Improving a Minibinder Against a Bacteroidota DUF6438 Domain, One Design at a Time

The target is a DUF6438 domain-containing protein from Bacteroidota; the chain used here may be only one domain of it. "DUF" marks a domain of unknown function.

Target sequence: MKPTLYILLLILFSVSACKTQEKTQDTAVKEDTTIPKETEITQQTDPTPVKESLFITMERTPCLGMCPSYVIWIYNTGRVEYEGRTFAKKEGKHTKTLSKDAMDEITNMIKEIDFFNLEDKYDAQVTDIPSCIISVNLDGKKKKILDRYEGPKTLRNLEKLIDHHVIDDELIKVEE

The binder is a minibinder of 67 residues, and its contacts come from two helices.

Starting binder sequence: QKKLSEEEYEQLKDLFYDLLYYYYDYYYDYYNNPNAPNYQQEKEDLQQEEKDLMEWYQTLQRLKAQQ

In silico complex, binder last:
């Protein structure tokens, strides 16, 4: 579906927006501290300690437009560090832990697309588009790809899968 | 004038970011398919859509400042 159709639907929804004719108020927005009520049931077991190592780094760089830019680090334990930058929905440092199913899905796609045999760079002399810079450490192999232009659709699908699992309401803001 | 509730603001922000992320996903596919038969018309449509998104972003910034 084209963004134009989606935008038109949303514009119709916003017809009732009021113009502000007077300005009042200090805006002291207190950050809503969501105290998560823990769901009591945890089915996860850890039979052996796992030494934490970096599995994936993915960066989406800024552009001259409103490109969301951010960095994701995923560790082999499922721990995620996220830093939202310009135009990112979640700004600043966040963390979460991915489920085993999410980690398996990402790992399987890395293997299915033959990530380690892709090119190191998909680039062109075009300055208007952002890059996705993705690095993977898996099974003793390490590879970094710059994906900016004419990258394979399979690589883009991996990048979107990582976005899907990381960027959601389970990201928890990290205080400084 | 009546301020938006925090919940109403968050809903508008969520919708904006859903659309923004969808726009850049579509933009990337467009840019990487320069031989598509409607390429030049799509360029004009995308430029207008980006302008509309910028206006929405600016509206969100004003609403945030009123909080």
């Amino acid at each position: 579906m084209k963004p134009t159709l989606y935008i038109l639907l949303l514009i119709l929804f916003s017809v009732s927006a009021c113009k502000t004719q007077e300005k009042t108020q200090d805006t002291a927005v207190k950050e809503d501290t969501t105290i998560p009520k823990e769901t009591e049931i945890t089915q996860q077991t850890d039979p052996t300690p796992v030494k934490e190592s970096l599995f994936i780094t993915m960066e989406r760089t800024p552009c001259l437009g409103m490109c969301p830019s951010y960095v994701i680090w995923i560790y082999n334990t499922g721990r995620v560090e996220y830093e939202g930058r310009t135009f990112a929905k979640k700004e600043g440092k966040h963390t979460k832990t991915l489920s085993k199913d999410a980690m398996d899905e990402i790992t399987n796609m890395i293997k299915e697309i033959d990530f380690f045999n892709l090119e190191d760079k998909y680039d062109a002399q075009v300055t208007d588009i952002p890059s996705c810079i993705i690095s993977v450490n898996l099974d003793g192999k390490k590879k970094k790809i710059l994906d900016r232009y004419e990258g394979p659709k399979t690589l883009r699908n991996l990048e979107k899968l990582i976005d899907h699992h990381v960027i959601d309401d389970e990201l928890i803001k990290v205080e400084e | 004038q009546k301020k938006l509730s925090e919940e109403e603001y968050e809903q508008l922000k969520d919708l904006f970011y859903d659309l923004l992320y969808y726009y850049y996903d579509y933009y990337y596919d467009y840019y990487n398919n320069p031989n598509a038969p409607n390429y030049q018309q799509e360029k004009e449509d995308l430029q207008q859509e980006e302008k509309d998104l910028m206006e929405w972003y600016q509206t969100l910034q004003r609403l945030k400042a009123q909080q």

The site on the target is built mostly from loops. One loop carries Met66, Cys67 and Pro68, a second carries Phe87, Ala88 and Lys89, and a third runs through Val126 and Ile129. Tyr149 and Glu150 lie at one edge, and a helix near the target's start adds greasy residues such as Leu10. In the starting binder, helix 1 lays a row of tyrosines across these loops. Its Asp14 pairs with target Lys89, and its Asn32 reaches target Glu150. Helix 2 adds Met54, Trp56 and Tyr57.

Each design below edits the parent, meaning the best binder so far, and is compared with it. All structures here are models, and every effect on binding is a computed estimate that no experiment has yet tested.

1. The first design made the edit Gln67→Ser, in the loop at the binder's far end. Computed binding was essentially unchanged, so the parent stayed as it was. Neither the glutamine nor the serine held a lasting contact with the target. Binder Asn32 lost its packing on target Tyr149, but that is far along the chain from the edit. Swapping one polar residue for a smaller one where nothing is touched would be expected to matter little.

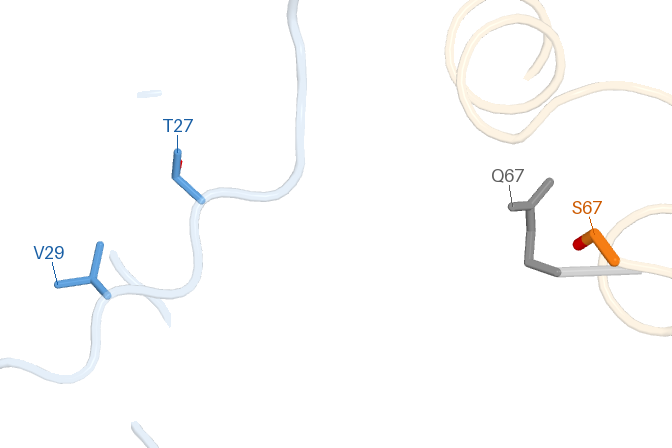
Close-up of the binder edit Gln67→Ser, with the old side chain in gray, the new one in orange and target residues Thr27 and Val29 in blue. The close-ups each come from a single predicted structure, whose polar contacts are dashed; the discussion ignores those that don't recur across predictions.

2. The next design tried Leu53→Trp on helix 2. It was a poorer predicted binder, and the parent was kept. Leu53 had only grazed target Met66, whereas the tryptophan packed against it. The binder also settled differently on the target: Leu20 lost Met66, Tyr28 lost its hydrogen bond to target Asp147, and Asn32 lost its hydrogen bond to the backbone of target Glu150. A likely reason is size, with the large ring gaining its own contact at the cost of others.

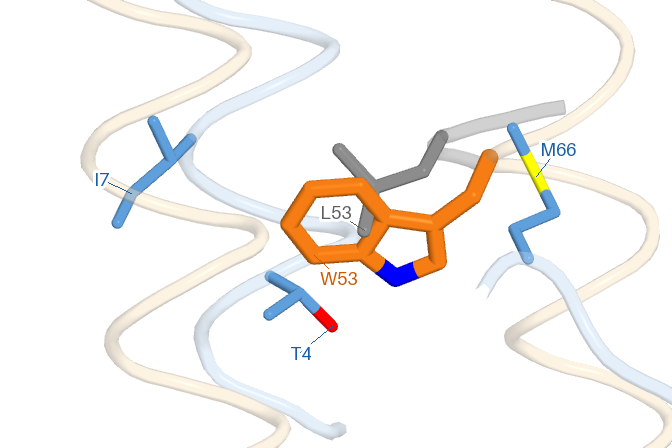
Close-up of the binder edit Leu53→Trp, with target residues Thr4, Ile7 and Met66 drawn.

3. This design combined Glu10→Lys + Tyr28→Ile, both on helix 1. It brought a predicted gain, and both edits were carried into the new parent. Residue 10 had no lasting contact before or after. Tyr28 had bonded to target Asp147 and packed on target Arg156; the isoleucine gave up both and packed on target Pro130 instead. A greasy side chain plausibly suits a proline surface, but the edits came together, so the gain cannot be assigned to either one.

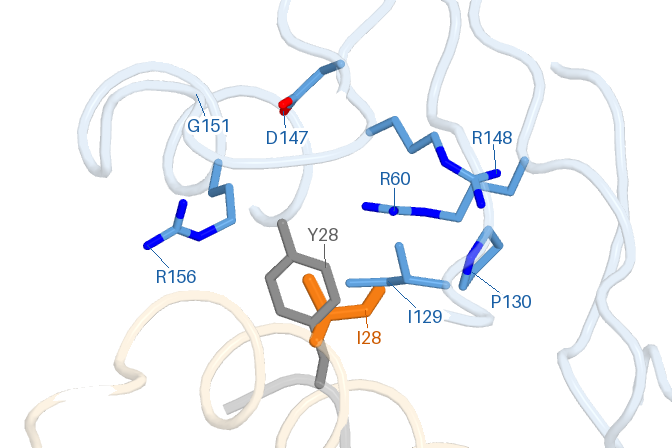
Close-up of the binder edit Tyr28→Ile, with target residues including Ile129, Pro130, Asp147 and Arg156 drawn.

4. Asp18→Ser + Tyr21→Arg came next, again on helix 1. The pair was predicted to diminish binding severely, and neither edit was kept. In the parent, Asp18 formed a salt bridge with target Lys89, while Tyr21 packed on target Pro68 and Lys89 and bonded to the backbone of Lys89. Ser18 kept only a hydrogen bond to Lys89. Arg21 turned to target Asp168 and Ile167, and the binder shifted. The loss may reflect less negative charge, and an added positive one, near a target lysine, though the two edits were not separated.

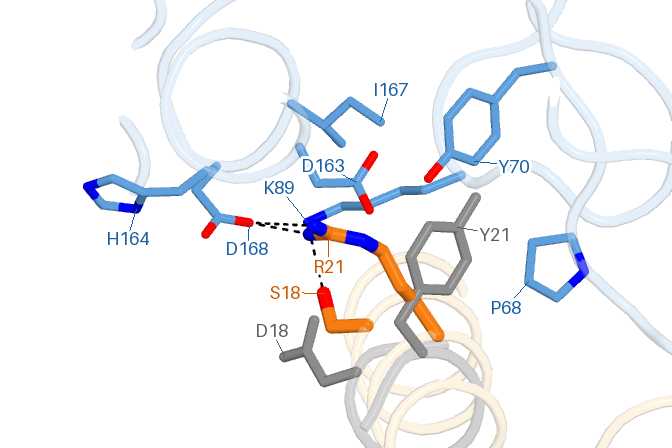
Close-up of the binder edits Asp18→Ser and Tyr21→Arg, with target residues including Pro68, Lys89, Ile167 and Asp168 drawn.

5. The following design paired Leu20→His on helix 1 with Leu53→Ile on helix 2. Computed binding went down sharply, leaving the parent in place. Leu20 had packed on target Met66 and Pro68, and Leu53 had lightly touched Met66. Neither replacement could be placed with confidence, so its new contacts are unknown. Histidine is more polar than leucine and may fit this greasy patch less well, but the design does not show which edit did the damage.

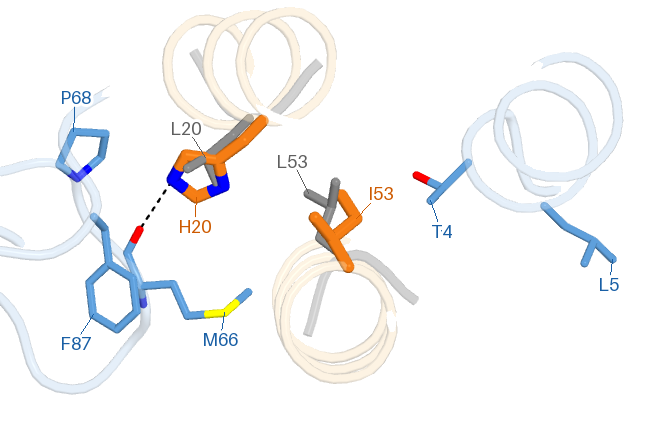
Close-up of the binder edits Leu20→His and Leu53→Ile, with target residues including Met66, Pro68 and Phe87 drawn.

6. Tyr24→Gln was then tried alone, in the middle of helix 1. The result was a predicted loss, and the tyrosine was retained. Both side chains packed on target Cys67 and Pro68, so the list of contacts at this position did not change. The binder did shift, however, and Asn32 lost its packing on target Arg156. Glutamine has no aromatic ring to lay against the proline, which may make the same contacts weaker.

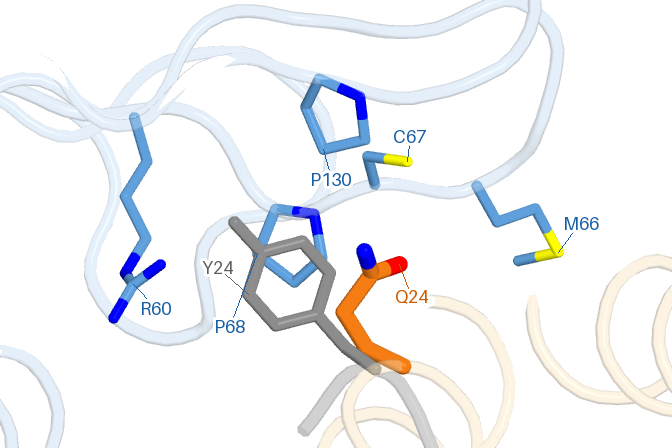
Close-up of the binder edit Tyr24→Gln, with target residues including Met66, Cys67, Pro68 and Pro130 drawn.

7. Here Asp18→Glu on helix 1 was joined to Leu53→Met on helix 2. The combination was a worse predicted binder than the parent, which went forward unchanged. Asp18 had paired with target Lys89. The glutamate kept the charge but was longer, and it met target Tyr6 instead. Met53 packed on target Met66 more firmly than leucine had, and Tyr31 lost target Thr127. Losing the Lys89 salt bridge is a plausible cause, but the two edits remain entangled.

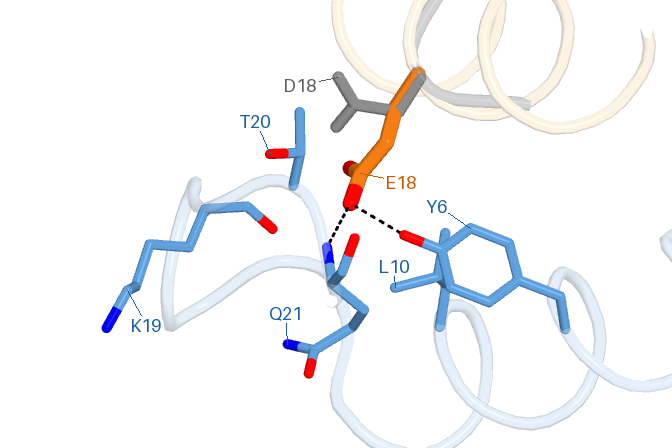
Close-up of the binder edit Asp18→Glu, with the old binder laid onto the new pose and target residues including Tyr6, Leu10 and Lys19 drawn.

8. Asn32→Tyr was a single edit near the end of helix 1. Computed binding dropped heavily, and Asn32 stayed. The asparagine's side chain had bonded to the backbone of target Glu150 while packing on target Arg156. The tyrosine packed on Tyr149, Glu150 and Arg156 of the target, but without that hydrogen bond. Elsewhere, Tyr21 lost Lys89, Tyr27 lost its bond to the backbone of target Asp128, and Tyr31 lost Thr127. More surface contact apparently did not make up for the missing polar one.

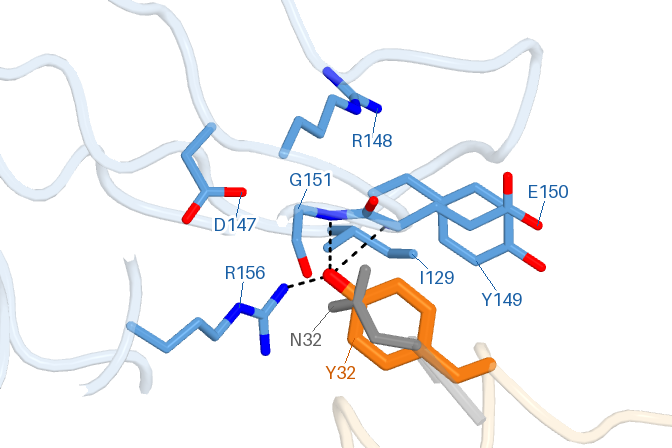
Close-up of the binder edit Asn32→Tyr, with target residues including Tyr149, Glu150 and Arg156 drawn.

9. The same position was changed again in Phe16→Tyr + Asn32→Thr, both on helix 1. This too was predicted to bind far less well, so the parent did not change. Thr32 packed on target Ile129 and Tyr149 and joined target Glu150 backbone to backbone, but the asparagine side chain's own bond was gone. Tyr16 only skimmed target Met66, where Phe16 had packed. Tyr27 also lost Ile129. The missing side-chain bond at position 32 may have contributed, yet the share of each edit is unknown.

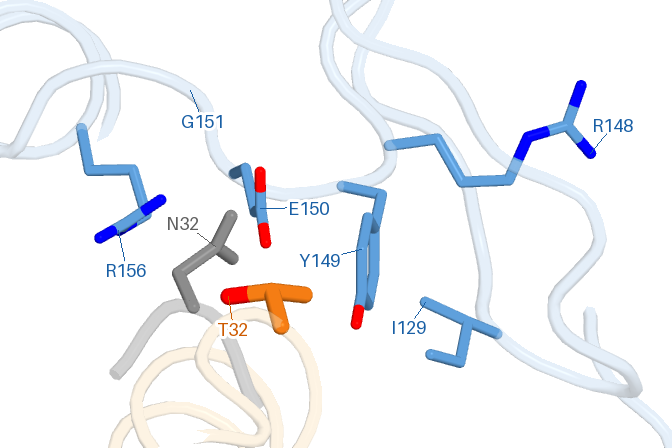
Close-up of the binder edit Asn32→Thr, with target residues including Ile129, Tyr149, Glu150 and Arg156 drawn.

10. Tyr17→Ala on helix 1 was combined with Glu50→Pro on helix 2. A large predicted loss followed, and both edits were dropped. Tyr17 had packed on target Ala88 and Lys89, while Glu50 had only brushed Gly65 and Met66. Neither new residue could be placed with confidence. Alanine is too small to replace the tyrosine's surface, and proline commonly disrupts helices, so either edit could be responsible.

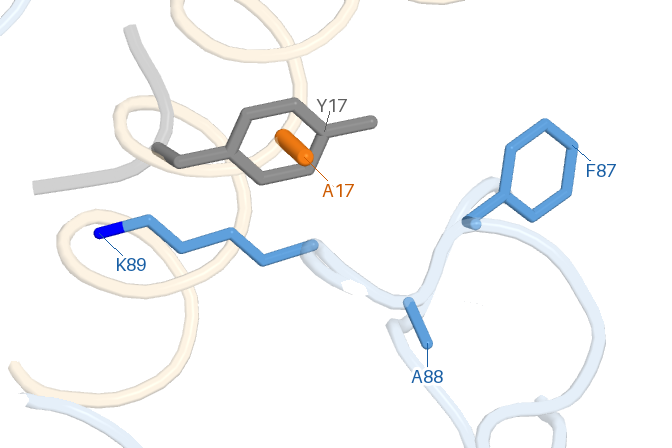
Close-up of the binder edit Tyr17→Ala, with target residues Phe87, Ala88 and Lys89 drawn.

11. Two helix 1 tyrosines were replaced at once in Tyr27→Val + Tyr31→Ser. The outcome was a predicted loss, and both tyrosines remained in the parent. Tyr27 had bonded to the backbone of target Asp128 and packed on Ile129; the valine held no lasting contact. Ser31 still packed on Ile129 but no longer on Thr127, and the binder shifted. Both replacements are smaller, which probably cost contact surface, but this design alone cannot say which mattered more.

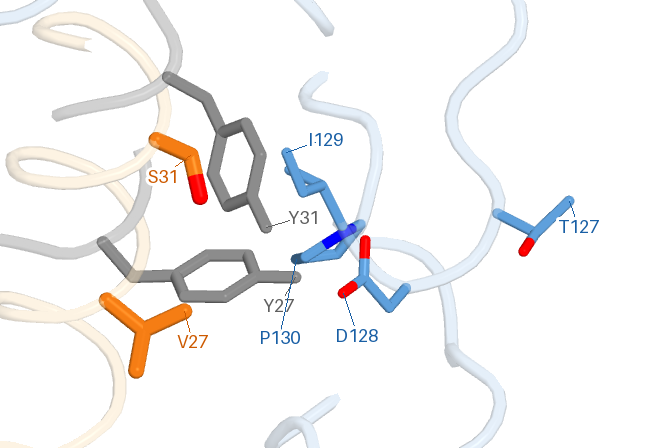
Close-up of the binder edits Tyr27→Val and Tyr31→Ser, with target residues Thr127, Asp128, Ile129 and Pro130 drawn.

12. Asp14→Tyr, on helix 1, was tested by itself. It was a far poorer predicted binder, so the aspartate was kept. Asp14 had formed a salt bridge with target Lys89. The tyrosine packed on that same lysine, and neighboring Tyr17 picked up target Phe87, but the charge pairing was gone. The likely lesson is that a positive lysine is better met here by a negative side chain than by a neutral ring.

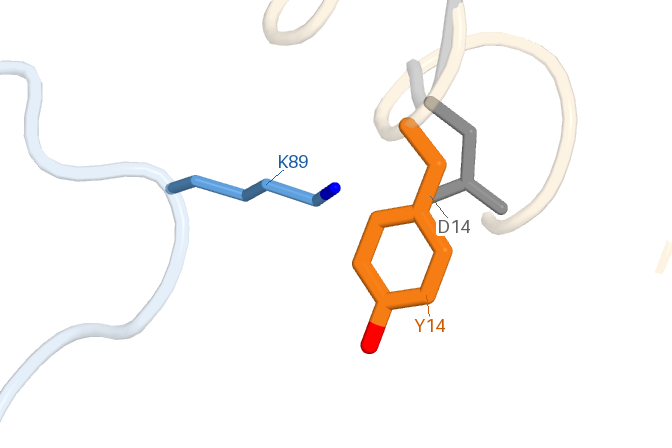
Close-up of the binder edit Asp14→Tyr, with target residue Lys89 drawn.

13. Asn32→Lys brought a third replacement to position 32, this time alone. Binding was again predicted to fall steeply, and the parent was left alone. The lysine packed on target Tyr149 and its backbone bonded to that residue, but the side-chain bond to the backbone of target Glu150 disappeared. The binder shifted, and Tyr27 lost its bond to target Asp128. As with the tyrosine and threonine, what went missing was asparagine's particular hydrogen bond, which may be why none of them served.

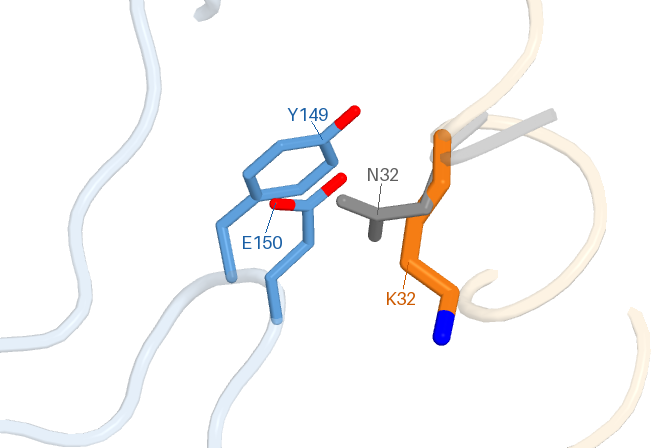
Close-up of the binder edit Asn32→Lys, with the old binder laid onto the new pose and target residues Tyr149 and Glu150 drawn.

14. Tyr31→Gln revisited one of the paired tyrosines on its own. Computed binding stayed about level, and the parent kept its tyrosine. Tyr31 had packed on target Thr127 and Ile129; the glutamine kept Ile129 and lost Thr127. That single contact therefore seems to count for little.

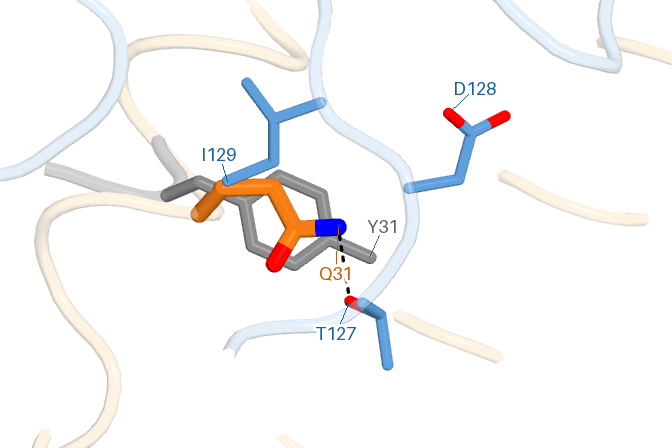
Close-up of the binder edit Tyr31→Gln, with target residues Thr127, Asp128 and Ile129 drawn.

15. Glu49→Met was a lone edit on helix 2. It was predicted to boost binding, and the methionine joined the parent. Glu49 had barely met target Lys2, and Met49 made no lasting contact at all. The binder shifted instead: Tyr17 gained a hydrogen bond to the backbone of target Ala88, and Tyr23 bonded to the backbone of Met66 and packed on it. Leu20 lost Pro68, and Tyr21 lost Lys89. The contacts at position 49 itself do not explain the gain.

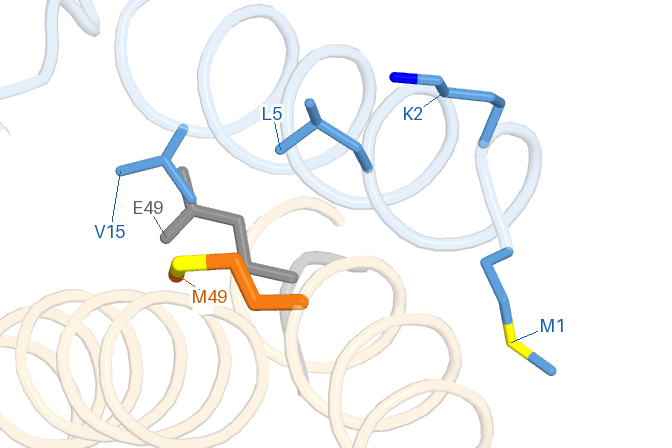
Close-up of the binder edit Glu49→Met, with target residues Met1, Lys2, Leu5 and Val15 drawn.

16. Phe16→Tyr + Trp56→Phe changed one aromatic residue on each helix. The design was a worse predicted binder, and neither edit was adopted. Trp56 had packed on target Leu5 and Leu8, while Phe56 held no lasting contact. Tyr16 lightly touched Met66 and Phe87. Met54 and Tyr57 both lost Phe87 as the binder shifted. The smaller ring at 56 may not fill the space beside the leucines, though Phe16→Tyr could share the blame.

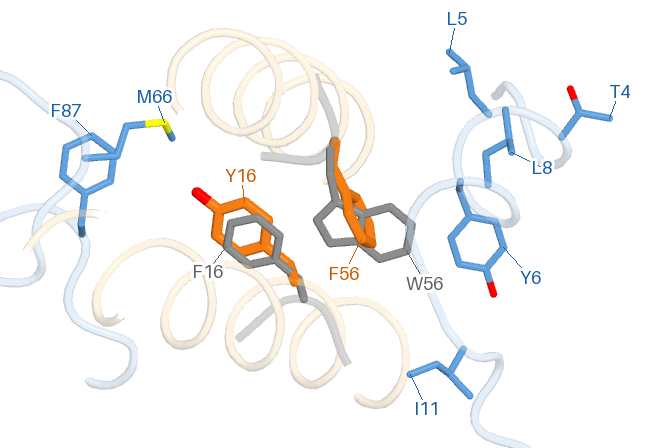
Close-up of the binder edits Phe16→Tyr and Trp56→Phe, with target residues including Leu5, Leu8, Met66 and Phe87 drawn.

The best predicted binder was therefore the parent set by Glu49→Met, which also carried Glu10→Lys and Tyr28→Ile. Its computed binding was far better than the starting design's.

Final binder sequence: QKKLSEEEYKQLKDLFYDLLYYYYDYYIDYYNNPNAPNYQQEKEDLQQMEKDLMEWYQTLQRLKAQQ

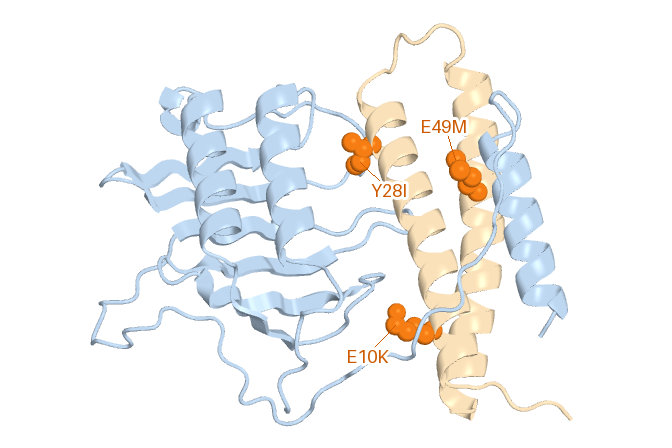
The whole final complex, with the target in pale blue, the binder in pale orange and the side chains that differ from the start as orange spheres.

What this target wants from a binder

The predictions favor a negative side chain facing target Lys89. Asp14 is the clearest case, since replacing it alone was costly. Asp18 may help too, but it was only ever changed alongside other residues.

They also favor asparagine at position 32, where its side chain can bond to the backbone of target Glu150. Tyrosine and lysine each failed there alone, and threonine failed in a pair.

Across target Met66, Cys67, Pro68 and Pro130, greasy and aromatic side chains look best. Tyr24 is supported by a single edit. Leu20, Tyr17, Tyr21 and Trp56 are supported only by paired edits, as is isoleucine at 28. Tyr27 may matter more than Tyr31, which tolerated glutamine. At position 53, the modest leucine was favored over tryptophan, and isoleucine and methionine did no better in pairs.

Two further points deserve caution. Methionine at 49 helped without touching the target in its own trial, and Lys10, which forms a salt bridge with target Asp169 in the final model, was never tested alone. The main things to avoid are losing the charge opposite Lys89, giving up the Glu150 hydrogen bond for bulk, and judging an edit by its own new contacts while the rest of the interface slips.